The surface this nanobody covers combines a hydrophobic patch, formed where a helix lies against strands, with a rim of loops rich in acidic residues. It belongs to a DUF6894 domain-containing protein from Methylobacterium nodulans. All structures and binding effects described here are computed, and none has been measured.

Target sequence: MTDHIGRPFRAGPVMRTVGSSVAQRFYFDLTDGFTTIRDNEGVEAEDLADAVKQAEAALEEMRAAGELADFEEGWRLVIRTGADANLATIPIV

Starting nanobody, numbered sequentially along its chain: QVQLVESGGGLVQPGGSLRLSCAASGIISNIRAYGWYRQAPGKQRELVARSLINGSTEYADSVKGRFTISRDNDKSTVYLQMNSLKPEDTAVYYCNILHFENARGGLRFSWGQGTQVTVSS

Backbone model:
Amino acid sequence: MTDHIGRPFRAGPVMRTVGSSVAQRFYFDLTDGFTTIRDNEGVEAEDLADAVKQAEAALEEMRAAGELADFEEGWRLVIRTGADANLATIPIV
Amino acid sequence: QVQLVESGGGLVQPGGSLRLSCAASGIISNIRAYGWYRQAPGKQRELVARSLINGSTEYADSVKGRFTISRDNDKSTVYLQMNSLKPEDTAVYYCNILHFENARGGLRFSWGQGTQVTVSS
Repeated sequence: MTDHIGRPFRAGPVMRTVGSSVAQRFYFDLTDGFTTIRDNEGVEAEDLADAVKQAEAALEEMRAAGELADFEEGWRLVIRTGADANLATIPIV
Repeated sequence: QVQLVESGGGLVQPGGSLRLSCAASGIISNIRAYGWYRQAPGKQRELVARSLINGSTEYADSVKGRFTISRDNDKSTVYLQMNSLKPEDTAVYYCNILHFENARGGLRFSWGQGTQVTVSS
């Protein structure tokens, strides 16, 4: 306890954030620009990049299986948190 | 894991009616849409009717005015009322649900096994 006594502090602000992250909840609204189906349940993901990656992978599998053929152009997923801000948009078709 | 079971198919004369049911079992969350599709021999599968979770509906032109999609959210059951049936409506009818699976982080369709509808004199 004496070795820490009276020494000047170094350094600048602490900027380290250790990401022991709690999974975050992201909401995936389905929209064509005129109609929006809000996601009221959400999906947990580590962060936005993870949420986008998972959604894109799922859409690609569905597209390869022909399951998206009946969607008209303009439909897309909009990713948000609990706020209404659009964080990412992923075309369905 | 979700399982969908269609019922109500069968043989009916032209001009007749059938009501298809699709019962969902298992834990289903984050549903976006329910749909009915059909596939006739030698043809590609086609959308017949879709109900978005907000209540909006969409129908193939060939069935508008004759078919009605509905659902009972309390029982996780989707219906297709088919009136004024024609031989051209003969097909295997499939229901599906568009939903997110939380554990795998992805949007997907889950499909039923299909029920045969035959319209024939």

In the starting design, CDR3 covers the hydrophobic patch: Phe100 rests against target Phe28 and Val43, Leu107 against target Met62 and Leu77, and Phe109 against target Met62, Glu67 and Phe71. In CDR1, Asn30 and Arg32 both engage target Asp39, while Leu52 and Ile53 of CDR2 meet target Ile37. This nanobody is the initial working design, the one that each variant is made from and compared with. Mutations are always in the binder.

The first variant combines Gly105 to Ser, Gly106 to Arg and Arg108 to Leu, and is predicted to impair binding. The backbone of Gly105 originally hydrogen-bonds to target Gln54, with Gly106 lying near target Ala58. Side chains may crowd this close approach to the helix, but the variant cannot be placed reliably enough to tell.

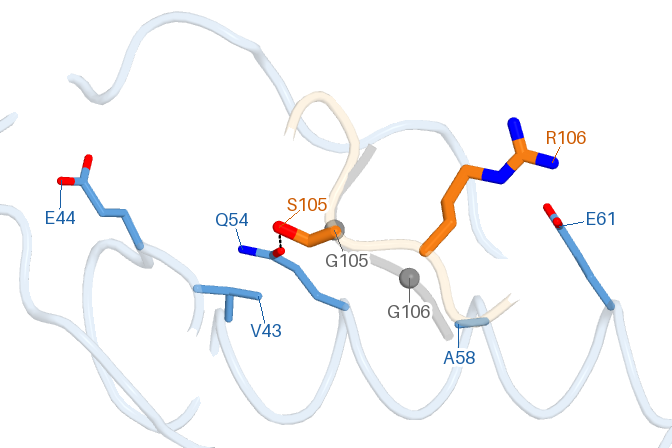
Gly105 to Ser and Gly106 to Arg, with old residues in gray, new ones in orange, and target residues including Gln54, Ala58 and Glu61 in blue. These views use one predicted model apiece and draw its polar contacts as dashes; only those that persist from model to model count as bonds in the text.

Asn30 to Pro, Arg32 to Lys and Asn102 to Gly are together predicted to be neutral. Pro30 gives up hydrogen bonds to target Asp39 and Glu41. Lys32 loses the arginine's salt bridge to target Asp39 and its bond to the target Phe28 backbone, but lies along target Ile37 and bonds to the backbone of target Arg38. Position 102 stays in light contact. Gains may offset losses, and the working design is unchanged.

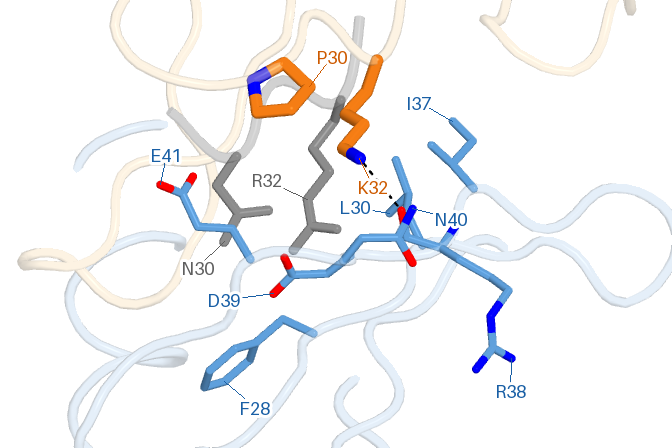
Arg32 to Lys and Asn30 to Pro beside target Phe28, Ile37, Arg38, Asp39 and Glu41.

With Gly105 to Thr, Gly106 to Ser, Leu107 to Gly and Phe109 to Asn, predicted affinity falls. No dependable pose emerges. Leu107 and Phe109 both cover target Met62 in the working design, so stripping away their hydrophobic side chains is a plausible cause.

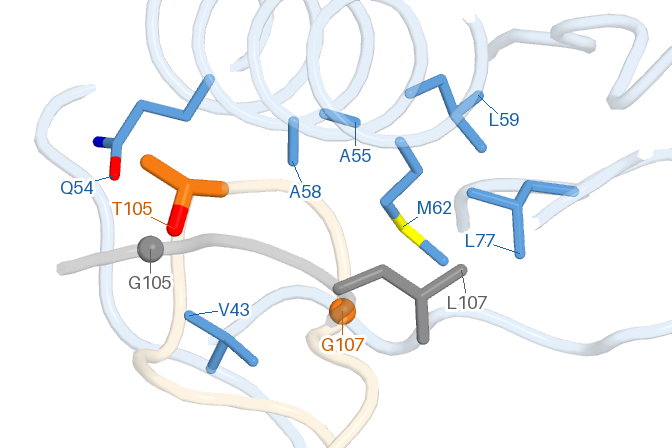
Leu107 to Gly and Gly105 to Thr, laid onto the earlier pose near target Gln54, Met62 and Leu77.

A variant carrying Ser29 to Ala, Arg50 to Pro and Arg104 to His scores below the working design. The three original residues only graze the target, and the new placement is uncertain, so contacts explain little. Proline might disturb the strand leading into CDR2.

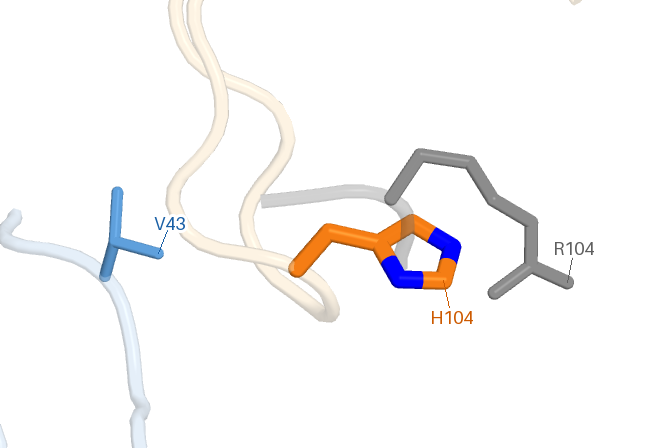
Arg104 to His, overlaid on the earlier pose with target Val43.

The combination of Ser29 to Trp, Asn54 to Asp and Arg104 to Val is computed to be unfavorable. It removes only marginal contacts, and its own cannot be assigned. Adding a negative charge while removing a positive one may suit this acidic surface poorly.

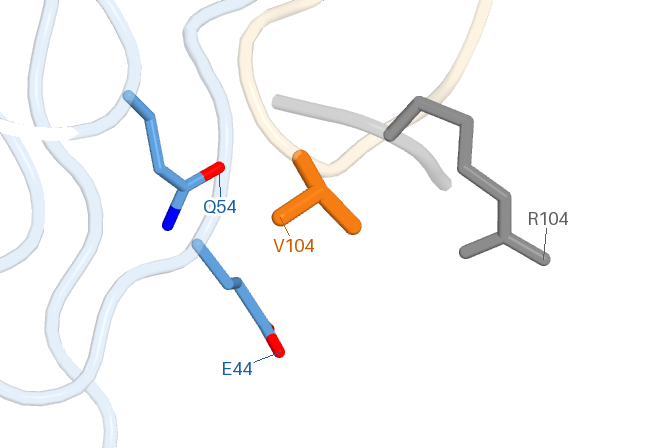
Arg104 to Val with target Glu44 and Gln54.

Ser29 to Val, Arg50 to Gly, Leu98 to Ile and Arg104 to Ile are predicted to be deleterious as a set. Beforehand, Arg50 sits loosely by target Asp70, and Leu98 skims the hydrophobic patch. Losing two arginines could weaken electrostatic attraction, although there is no trustworthy pose to check this against.

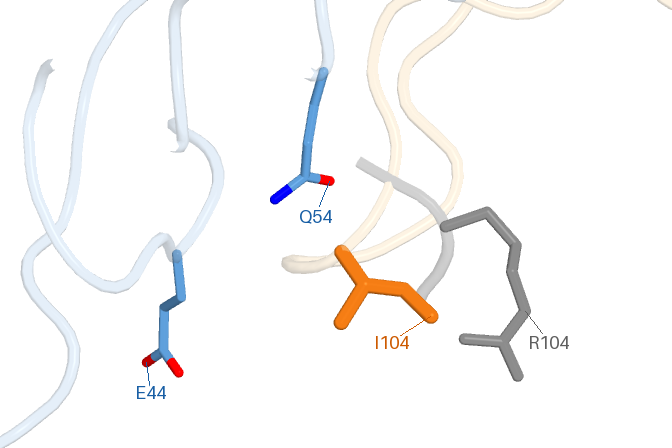
Arg104 to Ile, placed on the earlier pose beside target Glu44 and Gln54.

With Leu98 to Lys, Arg104 to Lys and Leu107 to Phe, predicted affinity falls. The binding geometry is unresolved, but the old contacts suggest two difficulties. Lys98 would bring a charge close to target Leu30, Met62 and Phe71, where shedding its water is costly, and Phe107 may be too bulky for the leucine's place.

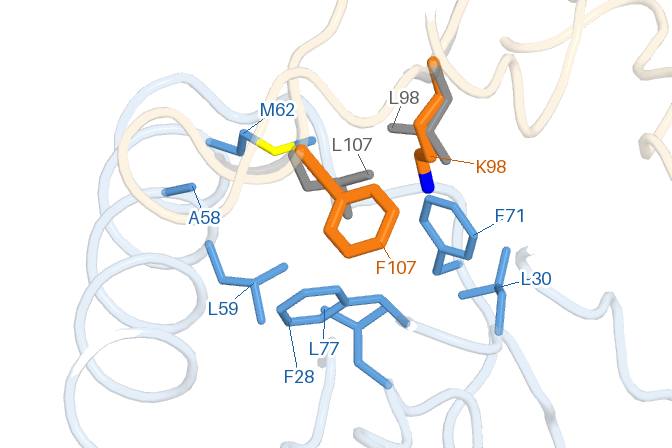
Leu107 to Phe and Leu98 to Lys, laid onto the earlier pose among target Leu30, Met62, Phe71 and Leu77.

The next variant joins Arg32 to Lys, Ile53 to Asp, Asn102 to Gly and Leu107 to Pro, and scores far above the working design. Pro107 keeps the contacts with target Met62 and Leu77 and adds target Leu30. Its compact ring may fit the patch while restraining the loop. Lys32 again meets target Ile37 and the Arg38 backbone, and Gly102 touches only lightly. Asp53 lets go of target Ile37, which binder Leu98 now contacts.

Because Lys32 and Gly102 also appear in the neutral variant, Pro107 or Asp53 is the likelier source of the gain, though neither is tested alone. All four mutations enter the working design.

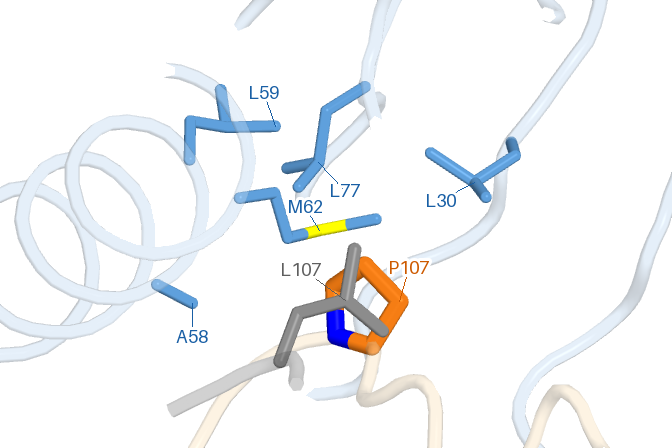
Leu107 to Pro with target Leu30, Met62 and Leu77.

Phe100 to Leu, Gly105 to Arg and Phe109 to Val are predicted to impair binding severely. In the working design, Phe100 lies against target Phe28 and Asp39, and Phe109 against target Met62, Glu67 and Phe71. The variant has no well-defined pose, perhaps because smaller side chains underfill both sites while arginine crowds the helix.

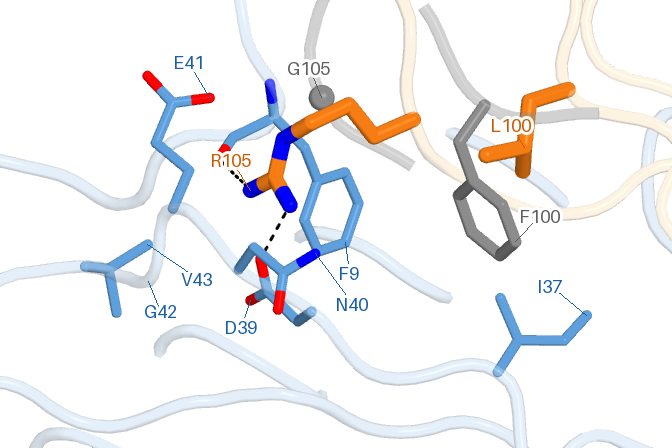
Gly105 to Arg and Phe100 to Leu, drawn with target Phe9, Ile37, Asp39 and Val43.

With Leu52 to Phe, Glu58 to Lys and Phe100 to Tyr, predicted affinity rises. Phe52 settles against target Ile37, which the leucine by now only brushes. Glu58 has no steady partner, and in the starting design it sits near the like charge of target Glu72; Lys58 forms a salt bridge with that residue. Tyr100 retains the ring's packing, extends it to target Glu41 and hydrogen-bonds to the target Phe28 backbone.

Elsewhere, binder Arg104 gains contact with target Glu61, while Gly105 loses its bond to target Gln54 and Pro107 its packing with target Leu77. Each mutation could contribute, and all three are carried forward.

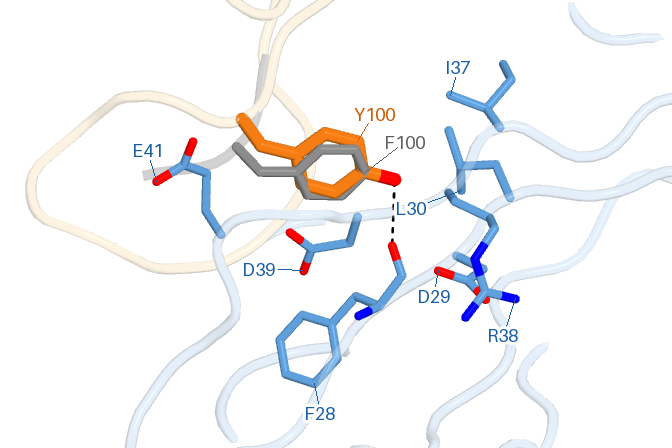
Phe100 to Tyr among target Phe28, Asp39 and Glu41.

Asn30 to Pro, His99 to Tyr and Ala103 to Ser are together predicted to improve binding. Their own contacts do not explain why: Pro30 forfeits a hydrogen bond to target Glu41, Tyr99 has no steady partner, and Ser103 just reaches target Val43. The effect may be indirect, through loop shape, since binder Phe52 gains contact with target Trp75 while Arg104 packs less against target Glu61. This variant becomes the working design.

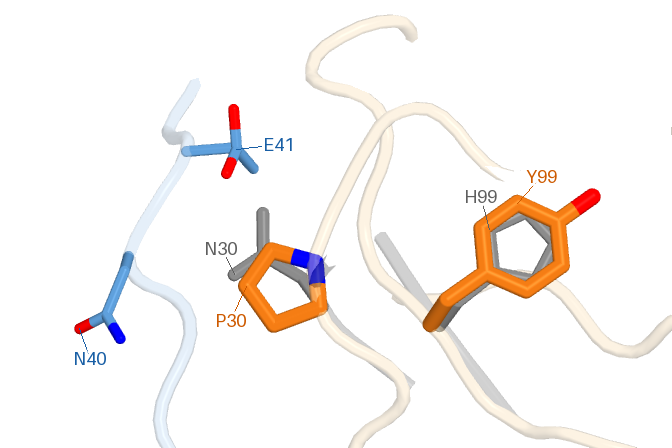
Asn30 to Pro and His99 to Tyr, shown with target Asn40 and Glu41.

A variant with Arg104 to Asn, Gly105 to Leu and Phe109 to Glu is computed to be strongly unfavorable. In the working design, Arg104 lies against target Ala58 and forms a salt bridge with target Glu61, which asparagine cannot do. Glu109 would put a negative charge beside target Glu67. Both are likely costs, though the new contacts are uncertain.

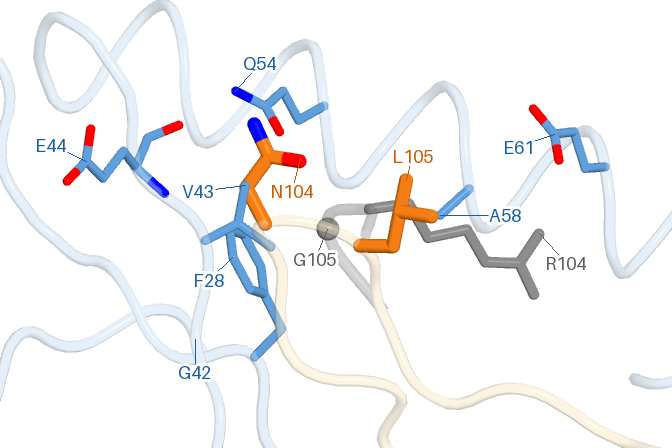
Arg104 to Asn and Gly105 to Leu, overlaid on the earlier pose near target Gln54, Ala58 and Glu61.

With Phe52 to Trp, Gly102 to Thr and Gly106 to Ser, predicted affinity falls sharply. Trp52 holds on to target Ile37 and Trp75 but loses target Thr35, and neither glycine replacement adds a firm contact. Binder Leu47 and Arg50 also lose their packing and salt bridge, respectively, with target Asp70, which suggests that added bulk disturbs the fit farther away.

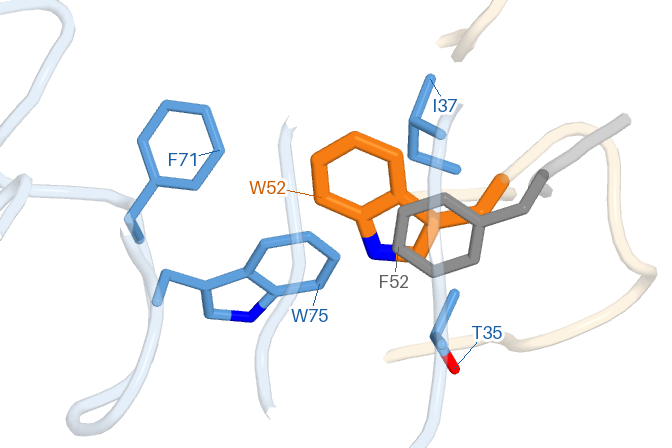
Phe52 to Trp beside target Thr35, Ile37, Phe71 and Trp75.

Tyr100 to Phe, Gly106 to Gln, Pro107 to Ser and Phe109 to Thr give a variant that scores far below the working design. It cannot be positioned with confidence. Phenylalanine lacks the hydroxyl that presumably bonds to the target Phe28 backbone, and small polar residues at 107 and 109 would be poor cover for target Leu30, Met62 and Phe71.

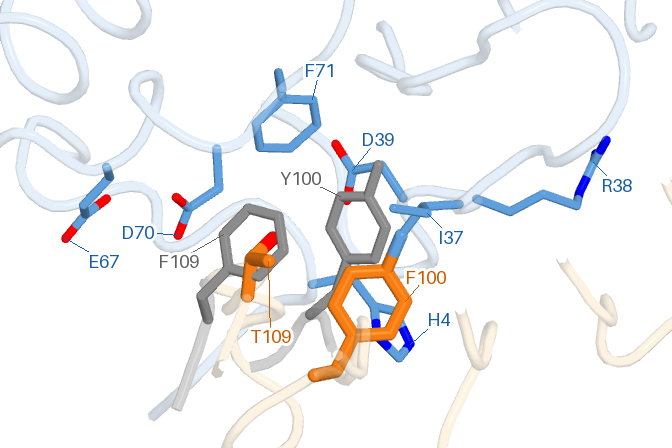
Tyr100 to Phe and Phe109 to Thr with target Ile37, Asp39, Glu67 and Phe71.

The set Ser29 to Asp, Arg50 to Gln and Gly105 to Thr is predicted to be highly deleterious. Asp29 loses the serine's contact with target Glu41, possibly through repulsion, Gln50 loses the salt bridge to target Asp70, and Thr105 makes only glancing contacts. The nanobody shifts, and although its Trp111 now meets target Asp70, its Tyr37 and Leu47 lose a hydrogen bond and packing there.

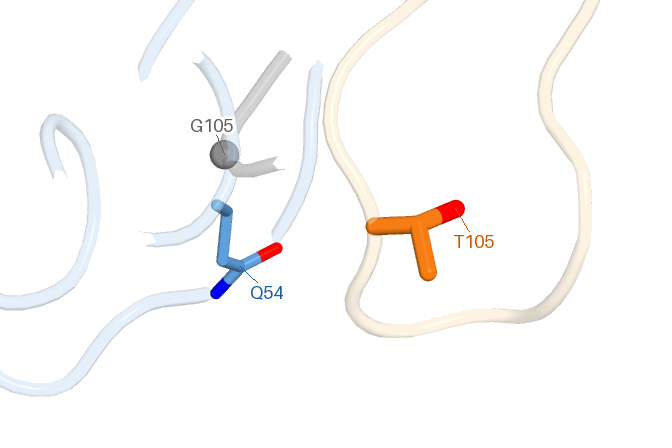
Gly105 to Thr near target Gln54, with the old binder laid onto the new pose.

Lys32 to His, Arg104 to Tyr, Gly105 to Gln and Phe109 to Lys are predicted to impair binding greatly. With the placement in doubt, only the old contacts offer clues. Histidine may not reach the target Arg38 backbone, tyrosine cannot form a salt bridge with target Glu61, and lysine replaces the ring that covers target Phe71.

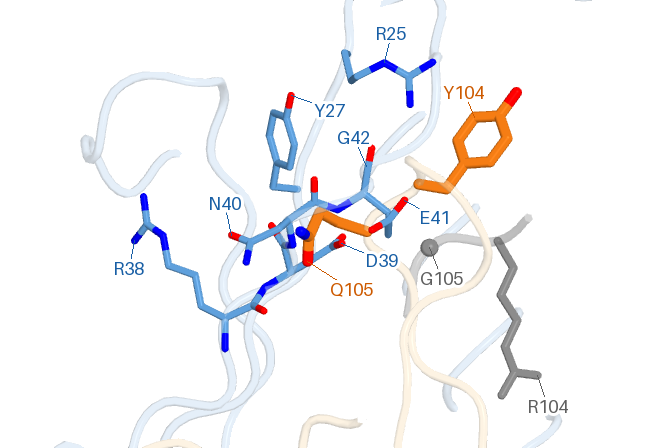
Gly105 to Gln and Arg104 to Tyr, laid onto the earlier pose with target Arg25, Tyr27, Asp39 and Glu41.

Phe52 to His, Gly105 to Ala and Gly106 to Thr are computed to be unfavorable together. Local packing actually grows: Ala105 meets target Phe28, Gln54 and Ala55, and Thr106 meets target Ala58, Leu59, Met62 and Leu77. However, His52 loses target Trp75, Pro107 loses target Met62, and Leu47 loses target Asp70, where Arg50 trades its salt bridge for a backbone hydrogen bond. The new contacts apparently fail to repay those displaced.

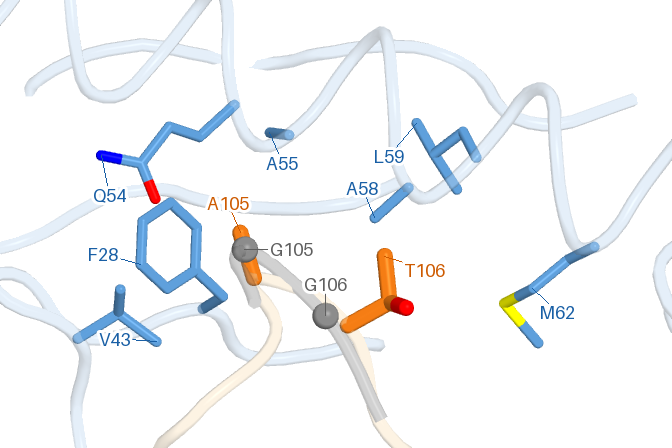
Gly105 to Ala and Gly106 to Thr among target Phe28, Gln54, Ala55, Ala58 and Met62.

Combining Phe52 to Gln, Gly105 to Ala and Gly106 to Arg makes predicted affinity fall steeply. Arg106 forms salt bridges with target Glu61 and Glu67, and Ala105 meets target Phe28 and Ala55. Gln52 bonds to the target Thr36 backbone but gives up target Trp75. The nanobody moves, taking its Tyr37 and Leu47 off target Asp70, which may outweigh the gains.

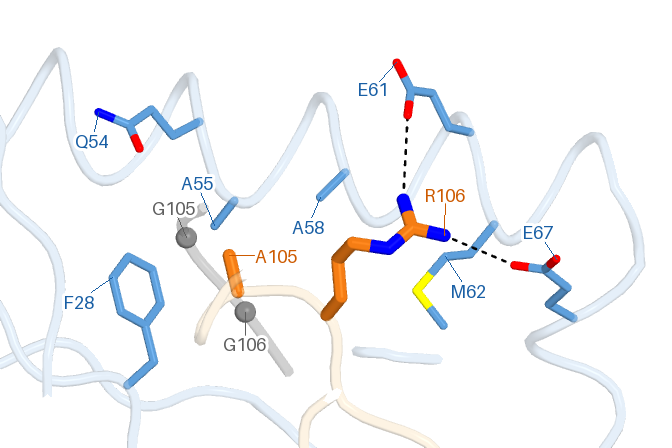
Gly105 to Ala and Gly106 to Arg with target Phe28, Ala55, Glu61 and Glu67.

A variant with Phe52 to Val, Lys58 to Arg and Gly105 to Asn scores far below the working design. Arg58 preserves the salt bridge to target Glu72, and Asn105 bonds to target Gln54, but Val52 does not reach target Trp75. Binder Tyr37, Leu47 and Arg50 all lose interactions with target Asp70, and a new salt bridge there from binder Arg45 seems insufficient to compensate.

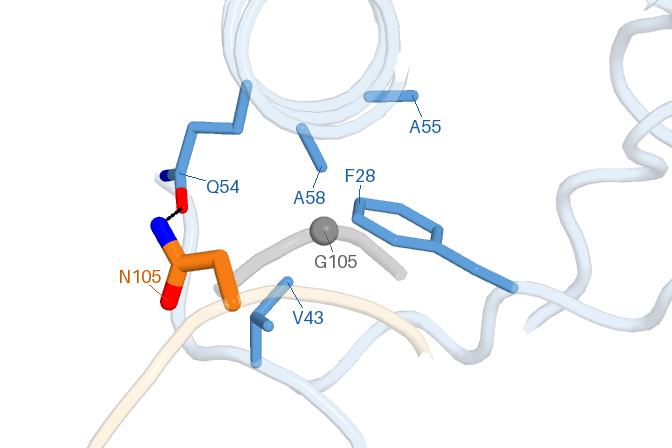
Gly105 to Asn beside target Phe28, Val43 and Gln54.

The best design overall is the working design completed by Pro30, Tyr99 and Ser103, which also carries Lys32, Phe52, Asp53, Lys58, Tyr100, Gly102 and Pro107. It scores far above the starting nanobody, and its interface is predicted with confidence.

Final nanobody: QVQLVESGGGLVQPGGSLRLSCAASGIISPIKAYGWYRQAPGKQRELVARSFDNGSTKYADSVKGRFTISRDNDKSTVYLQMNSLKPEDTAVYYCNILYYEGSRGGPRFSWGQGTQVTVSS

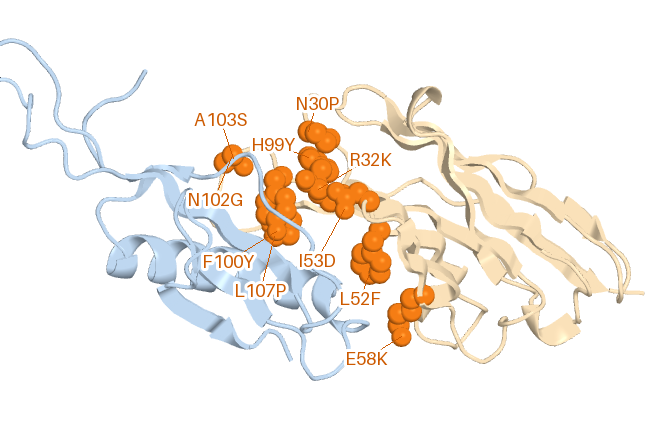
The final complex, with the target in pale blue, the binder in pale orange and side chains that differ from the start as orange spheres.

Against this target, the predictions favor hydrophobic cover at the center: Tyr100 on target Phe28, a compact Pro107 on target Leu30 and Met62, Phe109 on target Phe71, and Phe52 spanning target Ile37 and Trp75. At the rim they favor basic side chains, with binder Arg50, Lys58 and Arg104 paired to target Asp70, Glu72 and Glu61, and Lys32 reaching the target Arg38 backbone. Since mutations come in groups, each preference is an inference. The predictions argue against replacing binder Gly105 or Gly106, removing the ring at 109, or gaining local contacts at the expense of those that framework Tyr37 and Leu47 make with target Asp70.